A binder for this site on a bacterial polyketide cyclase had to cover a stretch of β-sheet where hydrophobic side chains lie among acids and bases. The chemical problem was to bury the former without stranding charges or exposed backbone groups. All structures and outcomes here came from a structural model, so they are plausible predictions that no experiment has checked.

Target sequence: MKDTRAVVTGFLNEVRSGRNPDAAGDYLAPKVLAHQLVAESPHTLERSPADYAAHVREFLRDYGVFELRVDELLVDGDKAYARWTQTGRDLAGRDGRPPSGAPLRQIGSACYRVADGRIVEYWIQSS

Starting binder: MKFDLENMTEEEKIEVALEIAEEISKKEGLNPEQEKTLLDSLQIMLQTGIDVDKFIEKYKELS

Modelled complex:
């Protein structure tokens, strides 16, 4: 059984980082509940590893090759909270403005729940 | 920052966690949107049941 820290660390460093989106199945269960906690319209999605890989490729399109620095990782039983700083480029535009190409520093965080050595559920704020 | 986790109420711990988040925001030079994201992340951590003590203890190690 892979422990919670190893699974979440591996996921962030290999998949969420954009380095190897197609490794998503090594860290994510076949059916993952992704809670999108947008302030005014929270909703839950079901994601496969393939869905997540596609999601990461959207990040690569929108931000280029970016750096993901994990600033905090806290493990409590089967859950891990992670906070990171993502530094890429503004290739998609923001707030109705066209893409600037400028460096873009973003803060993100999520809580991941691990079962049977894979992430089965996570809570993420979309900014 | 000095605090005694063993004798603090849940409300006191949440207040300390918010103070820590504000200190992080100042050190990192976060804009209002980024600061909101950081503060909302604490809410996620609490809603999912991760122990706020771990967040506070980590910050003690870094300061």
């Amino acid at each position: 059984m892979k422990d919670t820290r190893a699974v979440v660390t591996g996921f962030l460093n290999e998949v969420r980082s954009g380095r190897n989106p197609d490794a998503a199945g090594d860290y994510l269960a076949p059916k993952v509940l992704a809670h999108q906690l947008v302030a005014e319209s929270p909703h839950t999605l079901e994601r496969s590893p393939a869905d997540y890989a596609a999601h990461v490729r959207e990040f690569l399109r929108d931000y280029g090759v970016f750096e993901l620095r994990v600033d905090e990782l806290l493990v409590d039983g089967d859950k891990a909270y992670a906070r990171w700083t993502q530094t890429g480029r503004d290739l998609a535009g923001r707030d109705g403005r066209p893409p600037s190409g400028a460096p873009l520093r973003q803060i993100g965080s999520a809580c991941y729940r691990v079962a049977d050595g894979r992430i089965v559920e996570y809570w993420i704020q979309s900014s | 920052m000095k605090f005694d986790l063993e004798n603090m109420t849940e409300e006191e711990k949440i207040e300390v966690a918010l103070e820590i988040a504000e200190e992080i925001s100042k050190k990192e030079g976060l804009n209002p949107e980024q600061e909101k994201t950081l503060l909302d992340s604490l809410q996620i951590m609490l809603q999912t049941g991760i122990d706020v003590d771990k967040f506070i203890e980590k910050y003690k190690e870094l300061s």

The binder began with its second helix across the target's Y81, I107 and W123. Its first helix reached the target's R69 and R105, while its third helix and the preceding loop lay along the target's E72, L74 and D76. Each trial made replacements in the parent sequence, the best binder up to that point.

The first trial, Q34->W + I44->T, scored below the parent sequence. On the second helix, the binder's Q34 had hydrogen-bonded to the backbone of target R105 and rested on I107, while its I44 lay against target L37, W123 and Q125. Tryptophan is much bulkier than glutamine, and threonine offers less hydrophobic surface than isoleucine, but the variant could not be placed reliably enough to show which mattered.

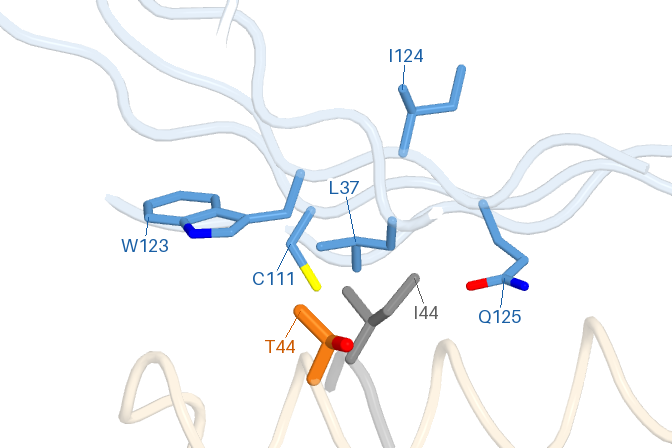
The I44->T replacement near target L37, W123 and Q125, with the old side chain gray, the new one orange and target residues blue. The close-ups each come from a single predicted structure, whose polar contacts are dashed; the text goes by what most predictions agree on, which may be fewer bonds.

With E28->K + K54->R, predicted binding was weaker. The binder's E28, on the first helix, had formed salt bridges with target R69 and R105 and a hydrogen bond to the R105 backbone. Its K54, on the third helix, had leaned on target D76. A lysine facing arginines suggested repulsion, although the binding mode was uncertain and the replacements were not separated.

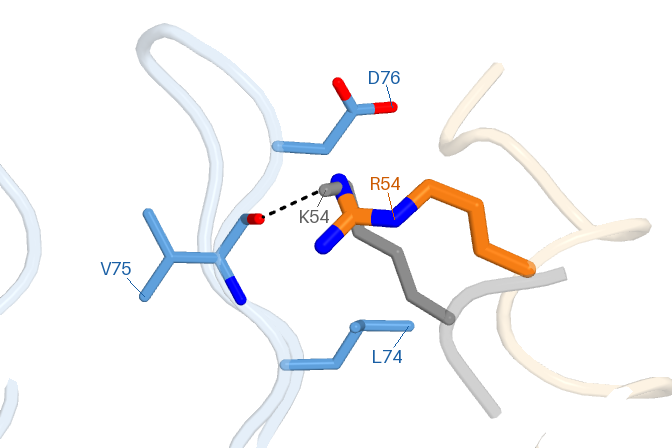
The K54->R replacement beside target L74, V75 and D76.

E28->Q + K36->R scored level with the parent sequence. The neutral glutamine gave up the salt bridges and only grazed target D71 and R83, while binder position 36 made no lasting contact with either side chain. The binder's T37 gained a hydrogen bond to target S127. The salt bridges therefore seemed dispensable here, unless that gain offset their loss.

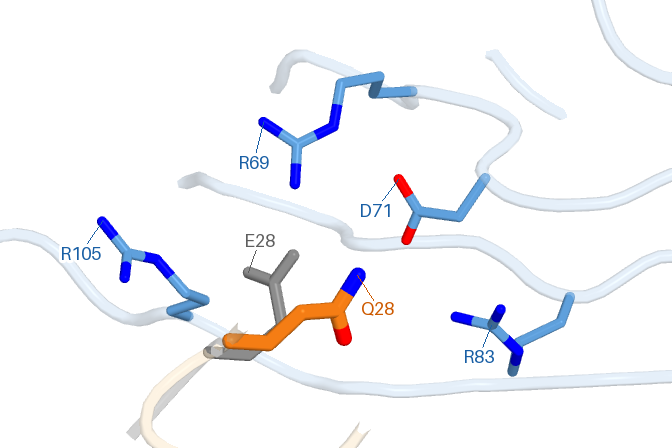
The E28->Q replacement among target R69, D71, R83 and R105.

Predicted binding was essentially unchanged by T37->I + T48->S + I50->V. On the second helix, isoleucine turned a glancing contact into packing against target I107 and a backbone hydrogen bond with Q125, and serine preserved threonine's contacts with target K79, C111 and W123. In the following loop, the shorter valine kept target K79 and C111 but lost D76, A80 and Y81. The binder's I44 made additional contacts and its E28 lost the salt bridges, so gains and losses may have cancelled.

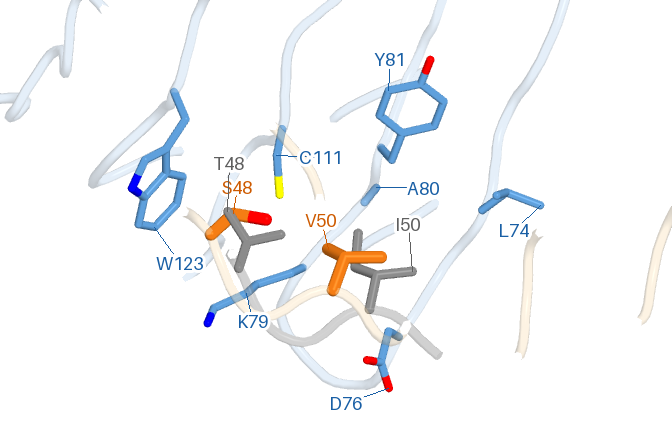
The I50->V and T48->S replacements near target D76, K79, Y81, C111 and W123.

The trial of E33->Y + D51->H also scored about the same as the parent sequence. Tyrosine merely brushed target S127, as glutamate had. In the binder's loop, histidine kept the backbone hydrogen bond to target D76 and added another to that residue, with no evident benefit.

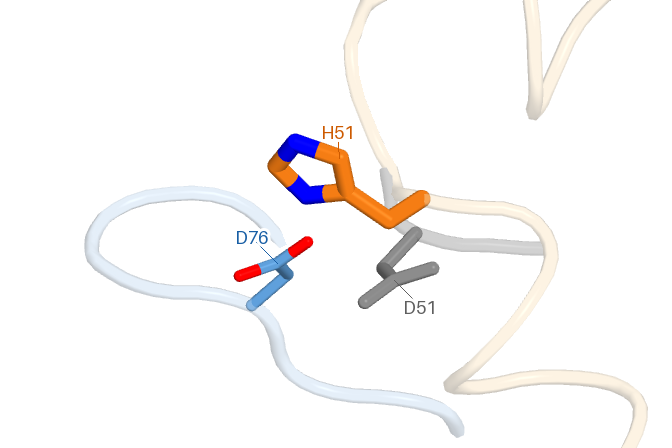
The D51->H replacement next to target D76.

Q34->Y + S41->Y + D51->N was predicted to bind much worse. The binder's S41, midway along the second helix, had sat against target Y81 and hydrogen-bonded to it, and its Q34 and D51 had bonded to target R105 and D76. Aromatic rings at 34 and 41 could have crowded the sheet, but no dependable complex emerged to confirm this.

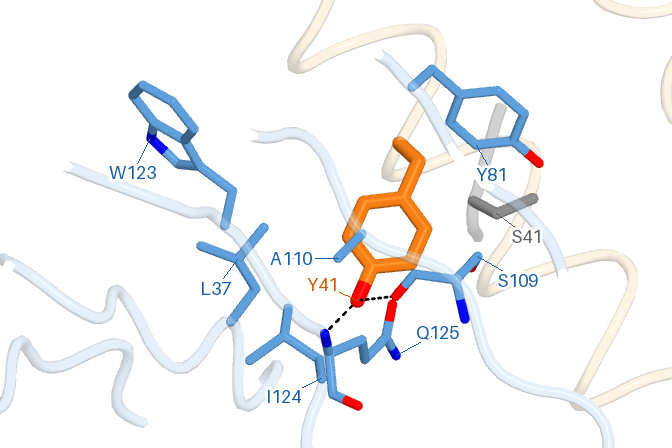
The S41->Y replacement near target Y81, S109, W123 and Q125.

S41->E + F55->H scored below the parent sequence, and its placement was uncertain. Glutamate brought length and charge where serine had fitted against target Y81. Histidine made the third helix more polar where phenylalanine had covered target L74 and E72. Either could have been costly.

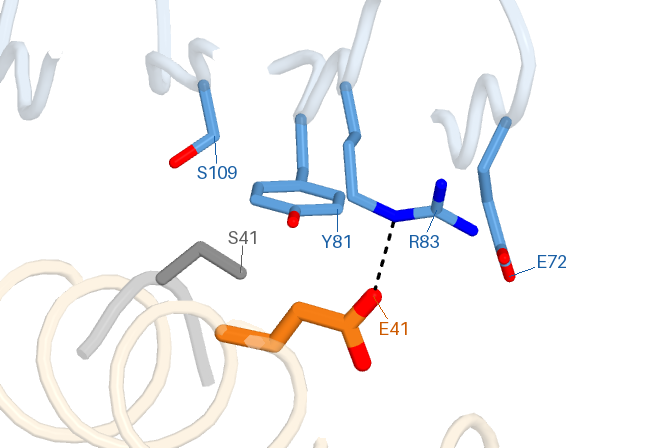
The S41->E replacement with target E72, Y81, R83 and S109.

For E28->D + S41->A, predicted binding was far weaker, with no trustworthy arrangement of the chains. Aspartate kept the charge but shortened the reach toward target R69 and R105, and alanine removed the hydroxyl that could bond to target Y81. Since glutamine had been tolerated at binder position 28, suspicion fell on the lost hydroxyl, though it was not tested alone.

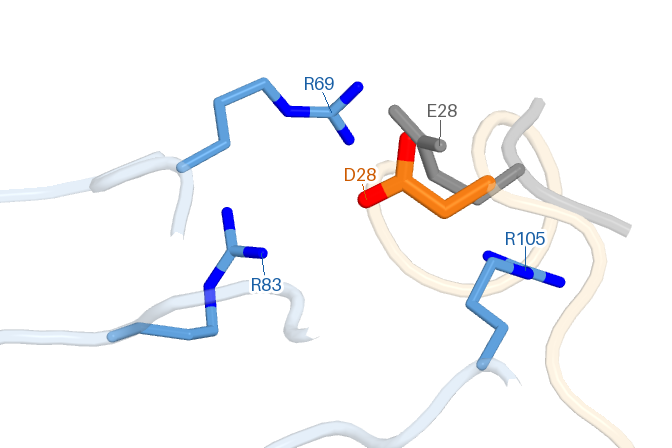
The E28->D replacement facing target R69, R83 and R105.

Q47->A + L62->Q scored above the parent sequence and took its place. Neither binder position had held a persistent contact. Afterwards, the glutamine near the C-terminus only skimmed target E72, and the binder's F55 lost its contact with that residue. These contacts did not explain the gain, which may have arisen within the binder's own fold.

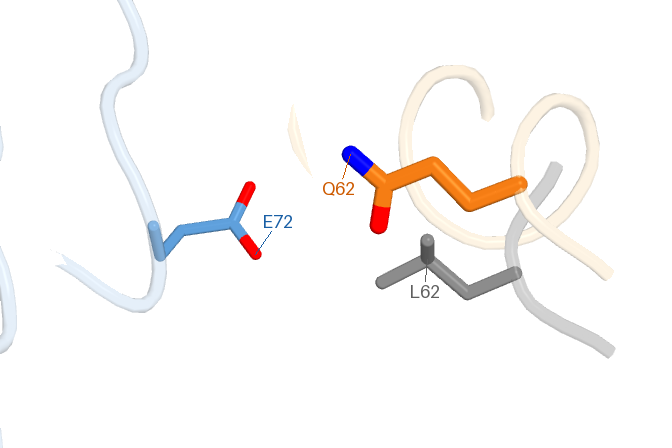
The L62->Q replacement near target E72.

L30->G + Q34->E + K54->R fell far below the new parent sequence, and the model could not settle on a complex. Glycine removed the loop side chain that had covered target I107, glutamate replaced the amide that had bonded to the target's R105 backbone, and arginine enlarged the residue beside target D76. Uncovering I107 and losing a hydrogen-bond donor were plausible causes, but K54->R had also been part of an earlier loss.

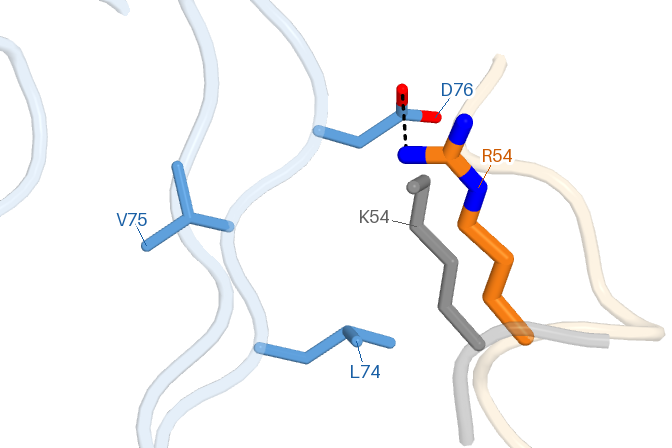
The K54->R replacement alongside target L74, V75 and D76.

The variant L30->Y + I44->N was predicted to bind better and became the parent sequence. Tyrosine still covered target I107 and added a hydrogen bond to R83, a fitting use of a polar-tipped ring where hydrophobic and charged surfaces meet. Asparagine kept contact with target L37 but lost Q125. Elsewhere, the binder's L42 settled against target Y81 and its K58 formed a salt bridge with target E72. The tyrosine offered the more obvious explanation, but the gain belonged to the pair.

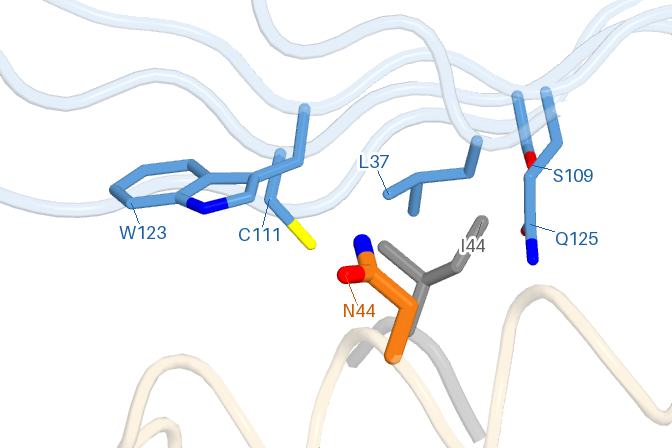
The I44->N replacement near target L37, W123 and Q125.

Predicted binding was weaker with E10->D + Q43->A + I50->V. Binder positions 10 and 43 had no stable target contact before or after, whereas valine lost isoleucine's hold on target A80 and Y81. The binder's D51 came close to the like-charged target D76, its L38 left target R83, and its K58 lost the salt bridge. The smaller loop residue may have unsettled the wider interface.

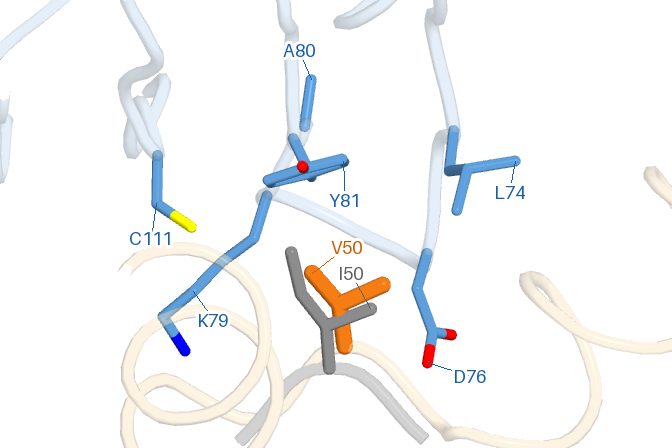
The I50->V replacement among target D76, K79, A80 and Y81.

I24->V + K58->R scored below the parent sequence. On the third helix, arginine kept the salt bridge to target E72 and reached L74. On the first, valine just touched target R83, where isoleucine had also grazed E72. The binder's M45 gained target C111, but its L38 and L42 lost target R83 and Y81, so a looser seating of the second helix may have been responsible.

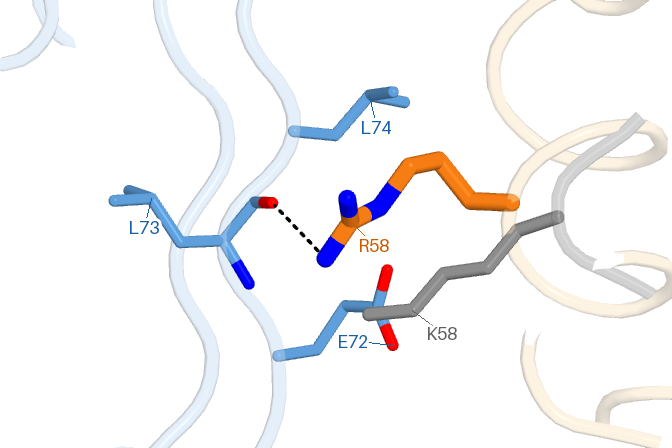
The K58->R replacement beside target E72, L73 and L74.

T48->S + I50->V, this time as a pair alone, was predicted to bind far worse than the parent sequence. Serine retained threonine's contacts, but valine lost target K79 and A80, and the binder's L42 came away from target Y81. Each replacement removed only a methyl group, suggesting that this patch needed to be closely filled.

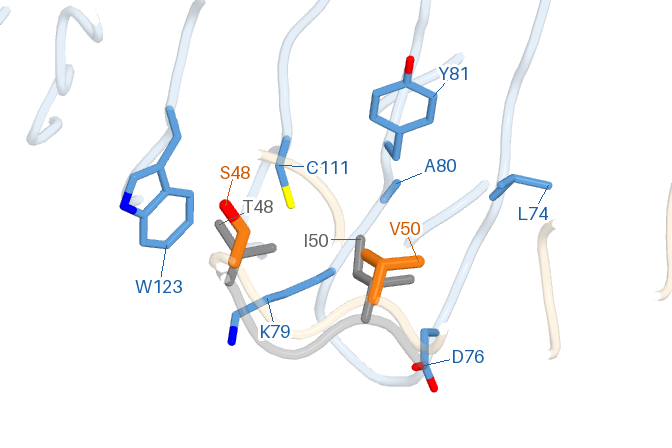
The I50->V and T48->S replacements over target K79, A80, Y81, C111 and W123.

Predicted binding was stronger with T37->I + I56->L + K58->R, and all three were carried forward. Isoleucine kept threonine's contact with target I107 and extended to S127. Arginine held the salt bridge to target E72 while lying across L74, and binder position 56 remained without a regular target contact. Broader packing probably helped, but T37->I and K58->R had each appeared in trials that brought no gain, so neither could be credited alone.

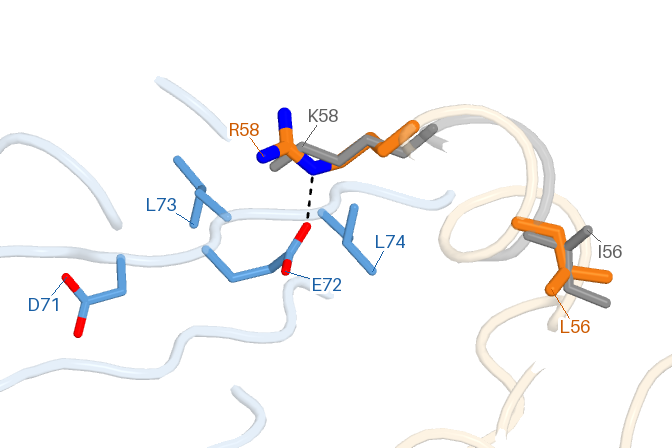
The K58->R and I56->L replacements near target D71, E72 and L74.

In this new background, T48->S + I50->V scored below the parent sequence. Serine lost target W123, valine lost target Y81, and the binder's D51 approached the negative charge of target D76. The details differed from before, but the shorter side chains again covered less of the sheet.

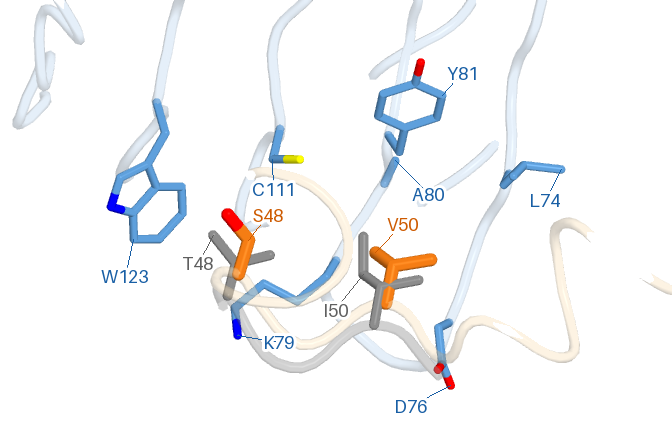
The I50->V and T48->S replacements near target D76, K79, Y81 and W123.

E28->L + Y30->M was predicted to bind much worse. The binder's glutamate had engaged target R69 and R105, and its tyrosine R83 and I107, yet neither new side chain held a contact. The binder shifted, bringing its E33 to target R105 and pulling its Q34 away from R105 and I107. Removing both polar groups probably left this end poorly anchored on the basic patch.

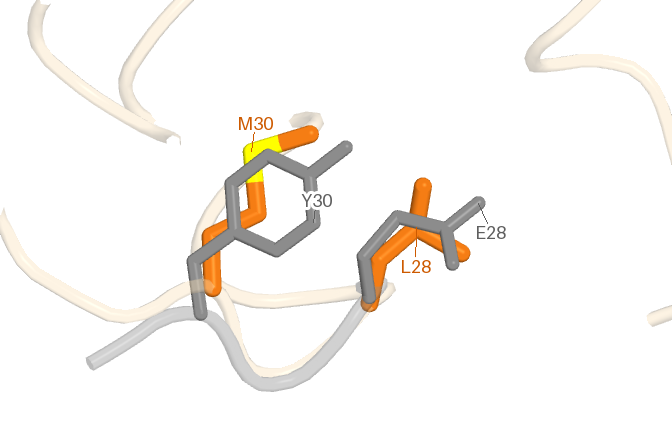
The Y30->M and E28->L replacements, with the old binder laid onto the new pose and no target residue close enough to draw.

The best design overall carried L30->Y + T37->I + I44->N + Q47->A + I56->L + K58->R + L62->Q. It scored far above the starting binder, and its interface was modelled with confidence.

Final binder: MKFDLENMTEEEKIEVALEIAEEISKKEGYNPEQEKILLDSLQNMLATGIDVDKFLERYKEQS

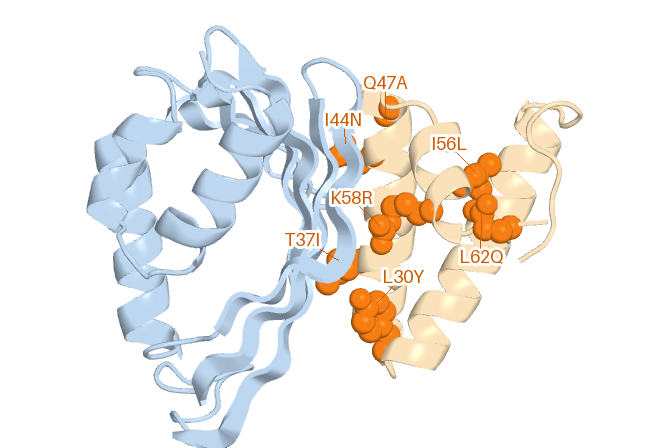
The final complex, with the target pale blue, the binder pale orange and side chains that differ from the start as orange spheres.

The predictions favored a second helix seated closely on the sheet, with a small hydroxyl at binder position 41 against target Y81 and hydrophobic side chains at 37, 38, 42 and 45 covering target I107, R83 and Y81. At one end, they favored tyrosine at binder position 30 spanning target I107 and R83, glutamine at 34 for the target's R105 backbone, and glutamate at 28, where glutamine was also tolerated. At the other, the best design used threonine at 48 and isoleucine at 50 to fill the target's K79, Y81, C111 and W123 patch, with phenylalanine at 55 and arginine at 58 over target L74 and beside E72.

The clearest thing to avoid was shrinking binder positions 48 and 50 together. The predictions also disfavored variants that replaced S41 or Q34, put lysine at 28, or removed the polar groups at both 28 and 30, although these were all judged in combinations and the share of each replacement remained uncertain.